Mutations in a nanobody designed against Thiohalocapsa NusG

Target, the transcription termination/antitermination protein NusG: MSERLRWHVVRTKPRQETIALTNLQRQGYETFLPQYRTTIGKRRKPATVPLFPGYIFVGIQPAQQAYDPIRSTFGTLGLVRFGDRIPALPQHIIDTLRERERRILHPQATHFAPGDTVLIVDGPFAGLNGIFQVASGSERVRILLDLLGRTVTATVDKANIAPRP

Starting nanobody: QVQLVESGGGLVQAGGTLKLSCAASGSVSIIESMAWYRQAPGKQRELVASITYSDSTLYADSVKGRFTISKDNAENTLYLRMNSLKPEDTAVYYCKALVSRPGDEYVYWGQGTQVTVSS

In silico complex, binder last:
Amino acid sequence: MSERLRWHVVRTKPRQETIALTNLQRQGYETFLPQYRTTIGKRRKPATVPLFPGYIFVGIQPAQQAYDPIRSTFGTLGLVRFGDRIPALPQHIIDTLRERERRILHPQATHFAPGDTVLIVDGPFAGLNGIFQVASGSERVRILLDLLGRTVTATVDKANIAPRP
Amino acid sequence: QVQLVESGGGLVQAGGTLKLSCAASGSVSIIESMAWYRQAPGKQRELVASITYSDSTLYADSVKGRFTISKDNAENTLYLRMNSLKPEDTAVYYCKALVSRPGDEYVYWGQGTQVTVSS
Repeated sequence: MSERLRWHVVRTKPRQETIALTNLQRQGYETFLPQYRTTIGKRRKPATVPLFPGYIFVGIQPAQQAYDPIRSTFGTLGLVRFGDRIPALPQHIIDTLRERERRILHPQATHFAPGDTVLIVDGPFAGLNGIFQVASGSERVRILLDLLGRTVTATVDKANIAPRP
Repeated sequence: QVQLVESGGGLVQAGGTLKLSCAASGSVSIIESMAWYRQAPGKQRELVASITYSDSTLYADSVKGRFTISKDNAENTLYLRMNSLKPEDTAVYYCKALVSRPGDEYVYWGQGTQVTVSS
């Protein structure tokens, strides 16, 4: 007994990603909230933060589950839509995010300037391309990522990016 | 092809303890999450507890503090330790797994194991 899963993007209010995820899980939807462990603030306190603040992924079994309850789920603002359609997230995006959790780190040293295209080789965003914006301290960098036509800003370890040839 | 086989159900007196197991076998790539659901006669199937690859857990309010979900990734086995059982916990308990393959993710269900709690 098996069913192929369709992945979609759900908007949440900022800082309500876990609440939305919990409430969707209780209704029987599969959920994915990609997070990463980092240090936050100048005192470097450990924290787990969403990779994409204000977004979670929901996996839907279309033969058995309706889409409508997601809009009214506490913590959600609704499914991401383009016009009349609710686009499925390409599976390779989900695959890439999941592989990040399982892969061993192989960092490369390099020099980056604002506007450079970078490949993320490890860490929470491994396998994605981004645009280098600025160094954030000696070991961190801020990059722009494109996800479903939306630009998101992420801060990653400098060791986890590589230049694009 | 993944098969999920539940075991450990049975008849127990109220206040008792049971441990359910769910073994995943077959062409198992990576299990992204597993969960226990239950269905009492005449009721809809409901989530009992879930656990993700990264060990995040979720429990139904009715079982918090009494049930503990856990897994053994090396053996692809999910567990549910049920303490302080109540007659209201009587149901068929089902294992669910989300399995990741290149390009696809699939949901699998087990056949269920009966738990009966007598007063």

The site on NusG combines helical residues (T22, Q25, R26, Q91, D95, R98, R102), the strand residues W7 and E30, and loops that include S2 to L5. Every structure and binding outcome here comes from computation, not from experiment. Numbering runs sequentially along each chain rather than by an antibody scheme. All mutations are in the binder, and each variant is made from and compared with the running best, initially the starting nanobody.

The first variant is S33I/L58S/V107R. S33 in CDR1 hydrogen-bonds to target E30, L58 in CDR2 lies against target T22 and Q25, and V107 in CDR3 meets target L5, E30 and Q61. The modelled interface deteriorates sharply, and the binder cannot be placed reliably. Removing a hydroxyl and two nonpolar side chains could each contribute.

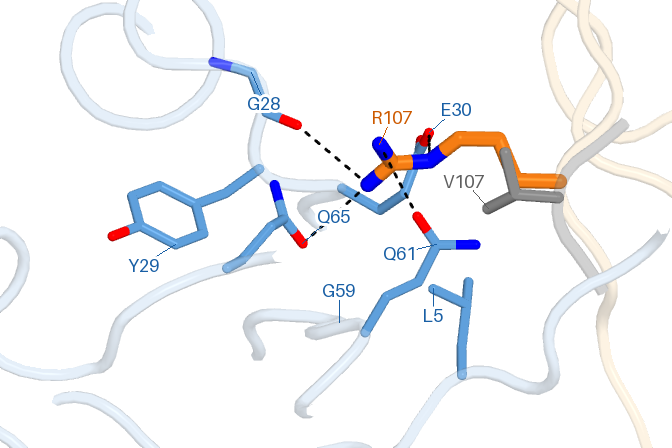
V107R near target L5, E30 and Q61, with the old side chain gray, the new one orange and target residues blue. These views use one predicted model apiece and draw its polar contacts as dashes; only those that persist from model to model count as bonds in the text.

L98I/E105Y alters CDR3, where L98 rests on target L5 and E30. E105 pairs its backbone with target L5, hydrogen-bonds to W7 and Q91, and forms a salt bridge with R98. This variant is a far poorer predicted binder, with no dependable pose. Tyrosine cannot reproduce the carboxylate's network, a plausible cause, although L98I may share responsibility.

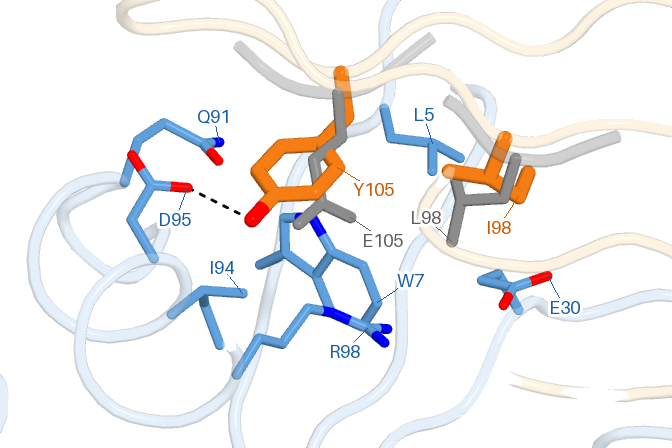
E105Y and L98I with target L5, W7, E30, Q91 and R98.

S33T/Y53A/L98M changes the two binder residues just seen at target E30, along with Y53, a CDR2 residue that leans on target R102. The combination is predicted to be severely damaging. No credible complex emerges, so the effects cannot be separated.

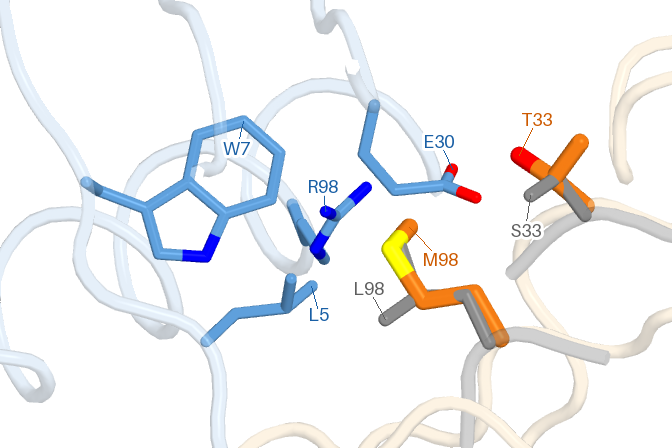
L98M and S33T with target L5, W7, E30 and R98.

S33L/L98V again replaces the serine bonded to target E30 and the leucine covering target L5 and E30. The result is inferior by the score. L33 only grazes target Q25 and E30, V98 reaches E30 alone, and binder K96 loses its hydrogen bond to the backbone of target G28. Leucine has no donor to offer the target's carboxylate, which may matter.

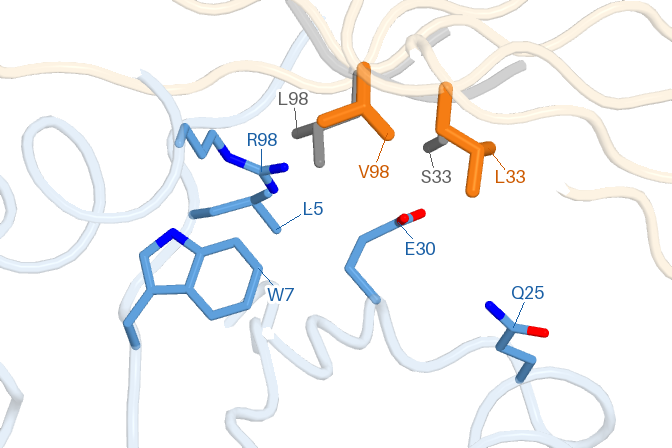
L98V and S33L with target L5, Q25 and E30.

Y108T replaces a CDR3 tyrosine lying against target S2, and is predicted to be tolerated. Threonine merely brushes target M1 and S2, while binder Y106 loses contact with target E3 and R4 and the K96 bond to target G28 disappears. These contacts seem to count for little. The running best is unchanged.

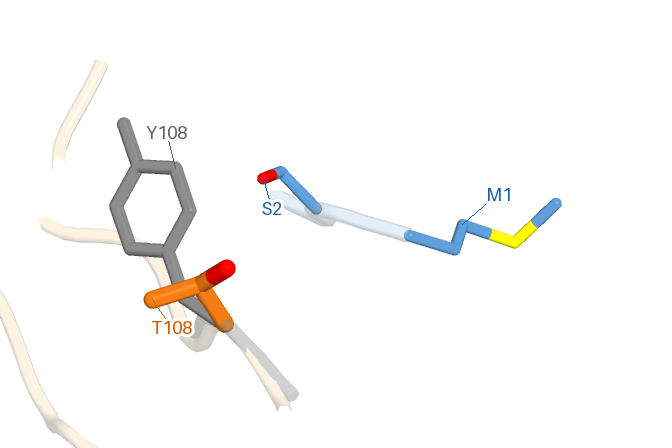
Y108T beside target M1 and S2.

L98T/G103V/D104E lies wholly in CDR3. Besides the leucine over target L5 and E30, it changes G103, whose backbone hydrogen-bonds to target D95, and D104, which forms a salt bridge with target R4. The variant is expected to be a much weaker binder and has no trustworthy pose. Valine may restrict a backbone shape that glycine allows, but no single cause is established.

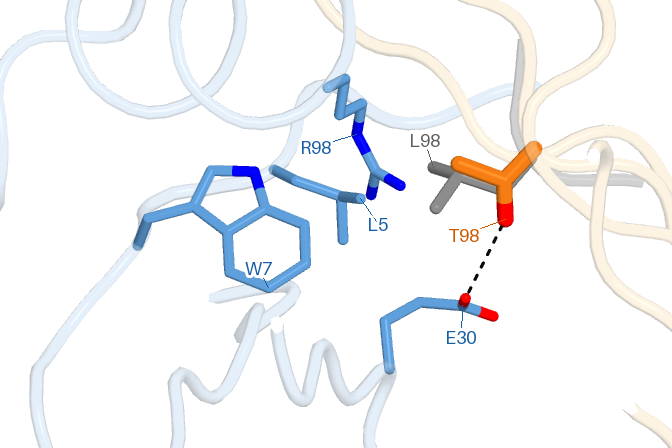
L98T with target L5, W7, E30 and R98.

L98V alone shortens the side chain that meets target L5 and E30. The modelled interface is about as good as before, and the mutation is not kept. Valine still touches target E30, and binder E105 picks up the contact with target L5. The earlier loss with S33L/L98V therefore points mainly to S33L.

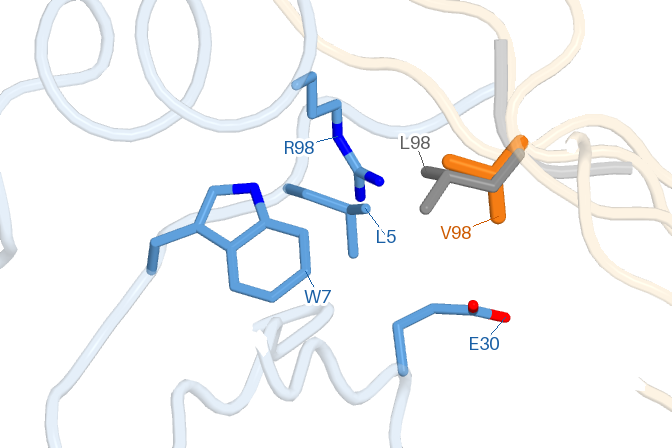
L98V with target L5, W7, E30 and R98.

S54Y/E105D enlarges a CDR2 serine with no lasting target contact and shortens the glutamate held by target L5, W7, Q91 and R98. The pair is predicted to be advantageous and becomes the running best. Y54 lies against target R102, D105 preserves the backbone pairing, hydrogen bonds and salt bridge, and framework Y37 gains contact with target G28. Added aromatic surface alongside an intact polar network is a likely explanation, though this variant cannot apportion the credit.

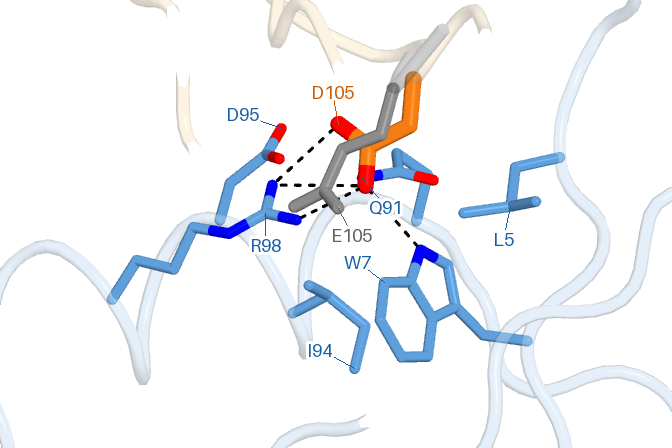
E105D with target L5, W7, Q91, D95 and R98.

E32Y replaces a CDR1 glutamate that forms salt bridges with target R98 and R102. It is a poorer predicted binder. The tyrosine hardly reaches target R98, so two favorable charge pairings appear to be given up for little in return.

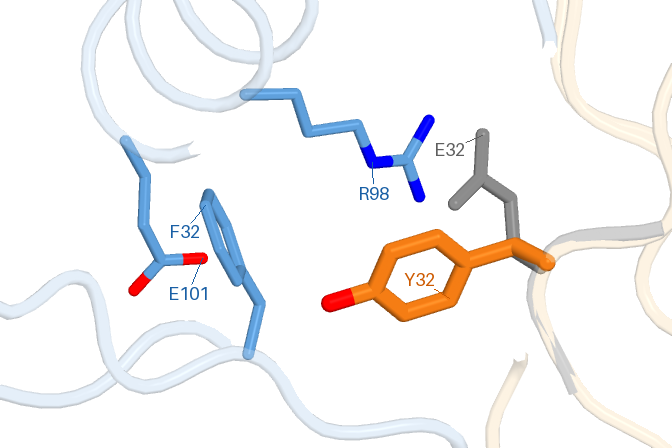
E32Y with target F32, R98 and E101, the old binder laid onto the new pose.

V28I/E32Y/S100Y combines that same replacement of the salt-bridging glutamate with changes at V28, which makes no persistent contact, and S100, which skims target R98. The modelled interface improves, and all three are carried forward. Y100 lies against target D95 and hydrogen-bonds to it, while the G103 bond to that residue is lost. Y32 now settles against target R98, and I28 remains uninvolved. Binder D105 also stops sitting close to the like-charged target D95. Since E32Y alone was unfavorable, Y100 is the likeliest source of the gain.

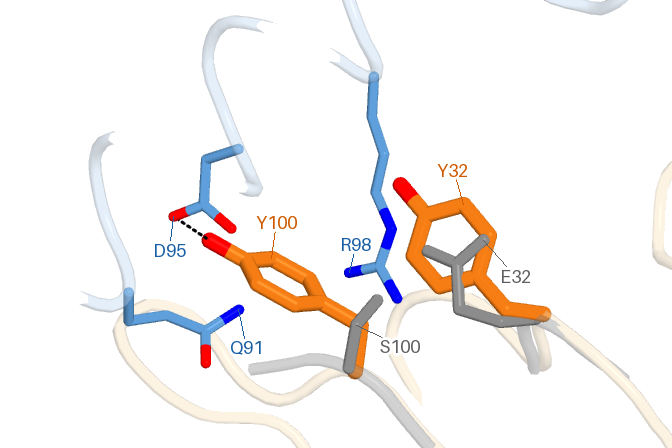
E32Y and S100Y with target Q91, D95 and R98, the old binder laid onto the new pose.

Y32N/S33R changes the tyrosine against target R98 and the serine bonded to target E30. A weaker binder is expected. R33 forms a salt bridge with target E30, but N32 loses steady contact, and Y100 trades target D95 for R98. The new charge pair apparently does not repay these losses.

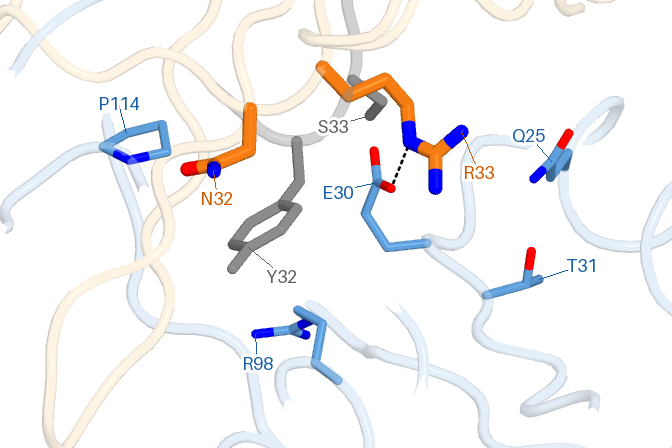
S33R and Y32N with target Q25, E30 and R98.

L98F/D104Q replaces the leucine against target E30 and the aspartate paired with target R4. It is far inferior by the score. F98 touches target L5, W7, E30 and R98, and Q104 hydrogen-bonds to the backbone of target L5 but makes no salt bridge. The pose shifts, breaking the S33 bond to target E30 and lifting L58 off target T22 and Q25. The ring may be too bulky here, although the lost charge could also matter.

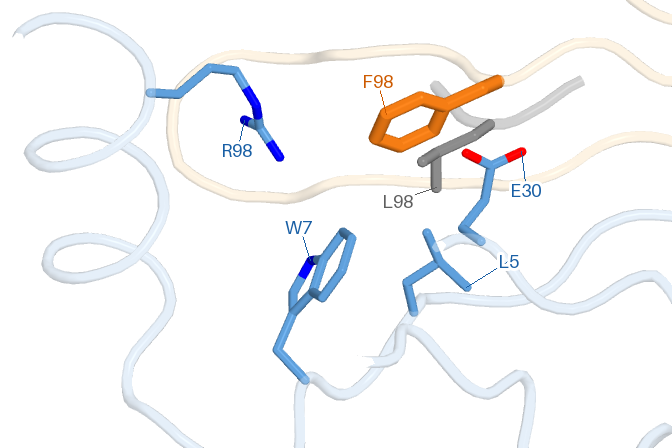
L98F with target L5, W7, E30 and R98.

Y53R changes a tyrosine that, in the running best, no longer holds any regular target contact. Predicted binding is essentially unchanged, and the mutation is not adopted. Arginine only brushes target A109 and T110, consistent with a peripheral position.

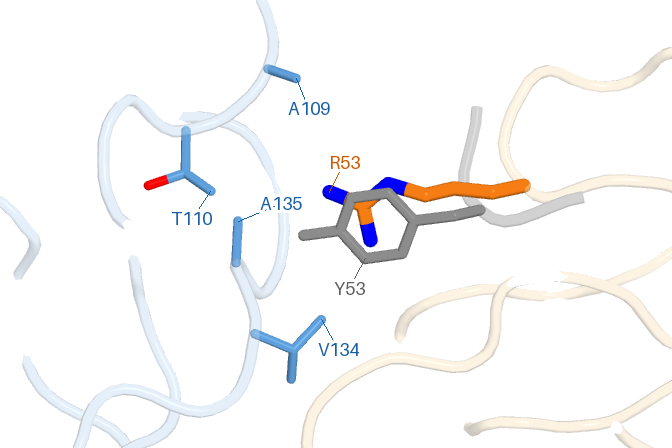
Y53R near target A109 and T110.

Y54S/D105N/V107G affects three contacting residues. Y54 lies against target R102 and H106, D105 engages target L5, W7, Q91 and R98, and V107 touches target Q61 and pairs its backbone with target E3. The modelled interface deteriorates greatly, leaving no reliable pose. As with E105Y, the charge at position 105 is gone, but the loss of a ring and a looser backbone are also possible causes.

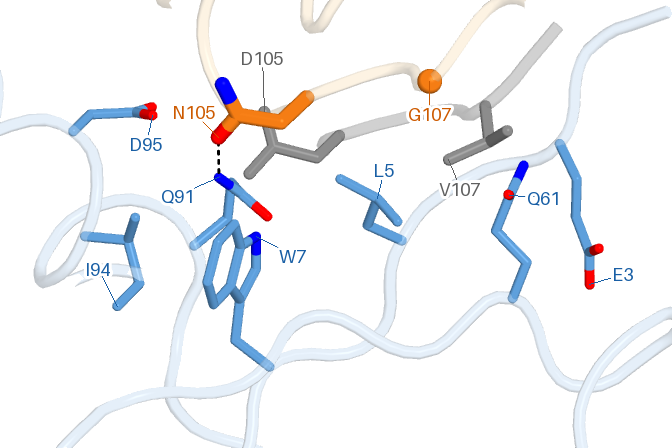
D105N and V107G with target E3, L5, W7, Q61 and Q91.

Y54S alone removes the ring from target R102 and H106, and is predicted to be damaging. Serine makes no lasting contact, and new contacts of L58 with target R26 and L98 with target L5 do not compensate. This supports a contribution from Y54, while the milder loss suggests that D105N, V107G or both added to the preceding result.

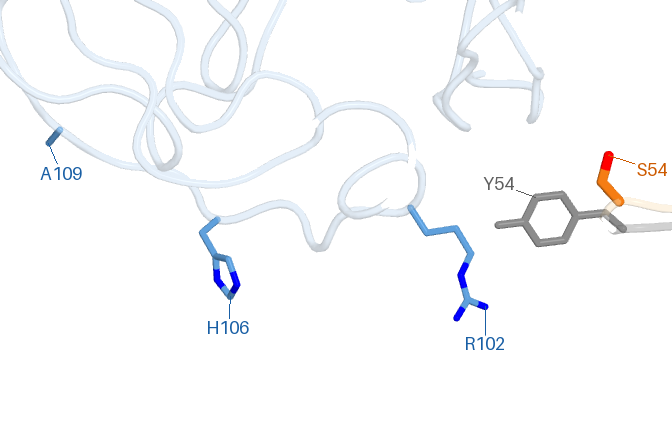
Y54S with target R102, H106 and A109.

S29F/Y32W enlarges two CDR1 residues, a serine without steady contact and the tyrosine against target R98. The variant is equivalent by the score and is not retained. F29 reaches target G115, I131 and L144 and bonds through its backbone to Q133, while W32 meets target R98 and P114. However, S33 loses target E30, and L58 loses target T22 and Q25. The new patch seems to be gained at the expense of the original one.

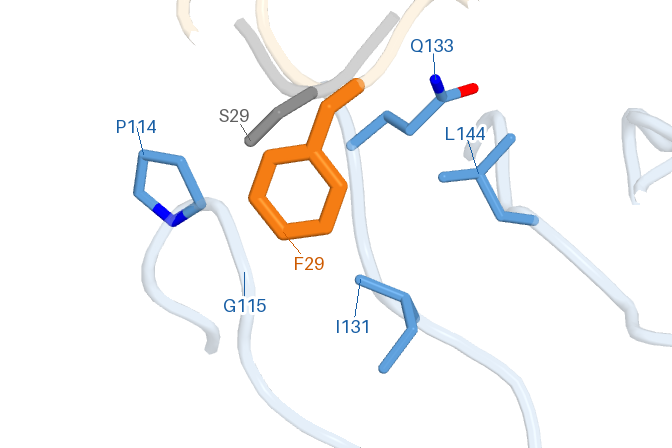
S29F with target P114, G115, I131, Q133 and L144.

Y100G removes the side chain that lies against target D95 and hydrogen-bonds to it. The result is a poorer predicted binder. Glycine makes no stable contact, and binder D105 again sits near target D95. The tyrosine thus appears to supply a useful bond and may also help keep the two carboxylates apart.

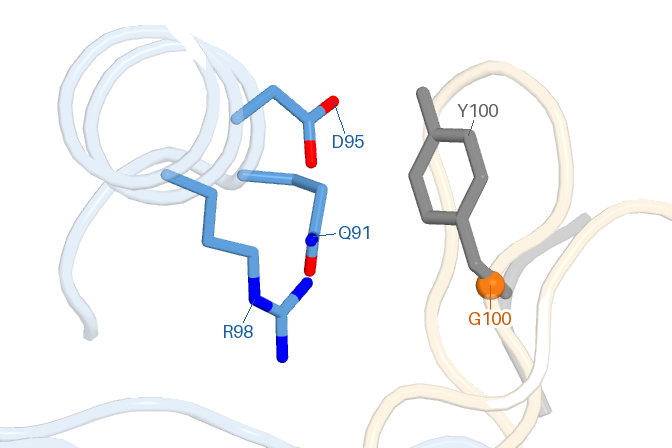
Y100G with target Q91, D95 and R98.

P102G replaces a CDR3 proline that has no persistent contact with the target. The variant is expected to be a stronger binder and becomes the running best. Glycine makes no steady contact either, and the backbone bond between V107 and target E3 is lost, so the contacts do not explain the gain. Greater freedom in the loop is one possibility.

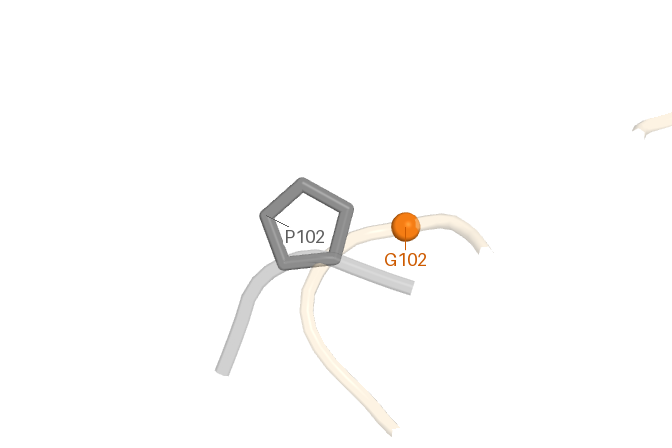
P102G, with no target residue close enough to be drawn.

The best design overall is V28I/E32Y/S54Y/S100Y/P102G/E105D, a far better predicted binder than the start, with a confidently modelled interface.

Final sequence: QVQLVESGGGLVQAGGTLKLSCAASGSISIIYSMAWYRQAPGKQRELVASITYYDSTLYADSVKGRFTISKDNAENTLYLRMNSLKPEDTAVYYCKALVYRGGDDYVYWGQGTQVTVSS

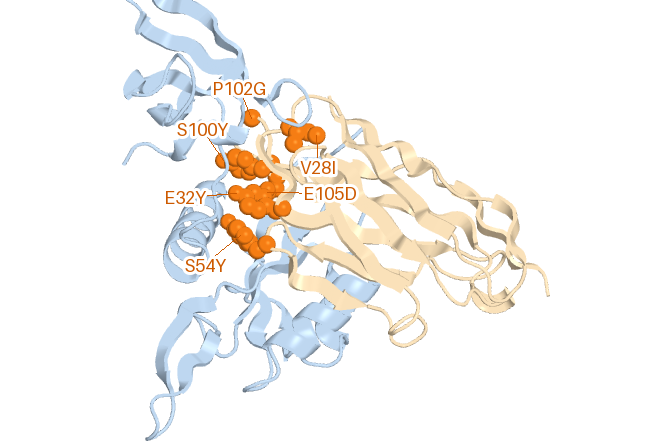
The whole final complex, with the target pale blue, the binder pale orange and side chains that differ from the start as orange spheres.

The predictions favor an interface centered on CDR3. An acid at binder position 105 hydrogen-bonds to target W7 and Q91 and pairs with R98, while its backbone binds target L5. D104 offers a second acid to target R4. Target E30 is best served by the small hydroxyl of S33, the charge of K96 and a modest aliphatic residue at 98, either leucine or valine. L58 covers target T22 and Q25, and V107 covers target L5 and Q61. Tyrosine is favored at 100, facing target D95, and at 54, beside the target's R102 to A109 stretch. Glycine is preferred to proline at 102, whereas positions 53 and 108 tolerate the substitutions tried.

The predictions argue against trimming Y54 or Y100, or giving up the salt bridges of E32 without a compensating change. Larger residues at 33, phenylalanine at 98 and uncharged residues at 104 or 105 appear only in unfavorable variants, though always alongside other mutations. Extra contacts bring no predicted benefit when they displace the binder from target T22, Q25 and E30.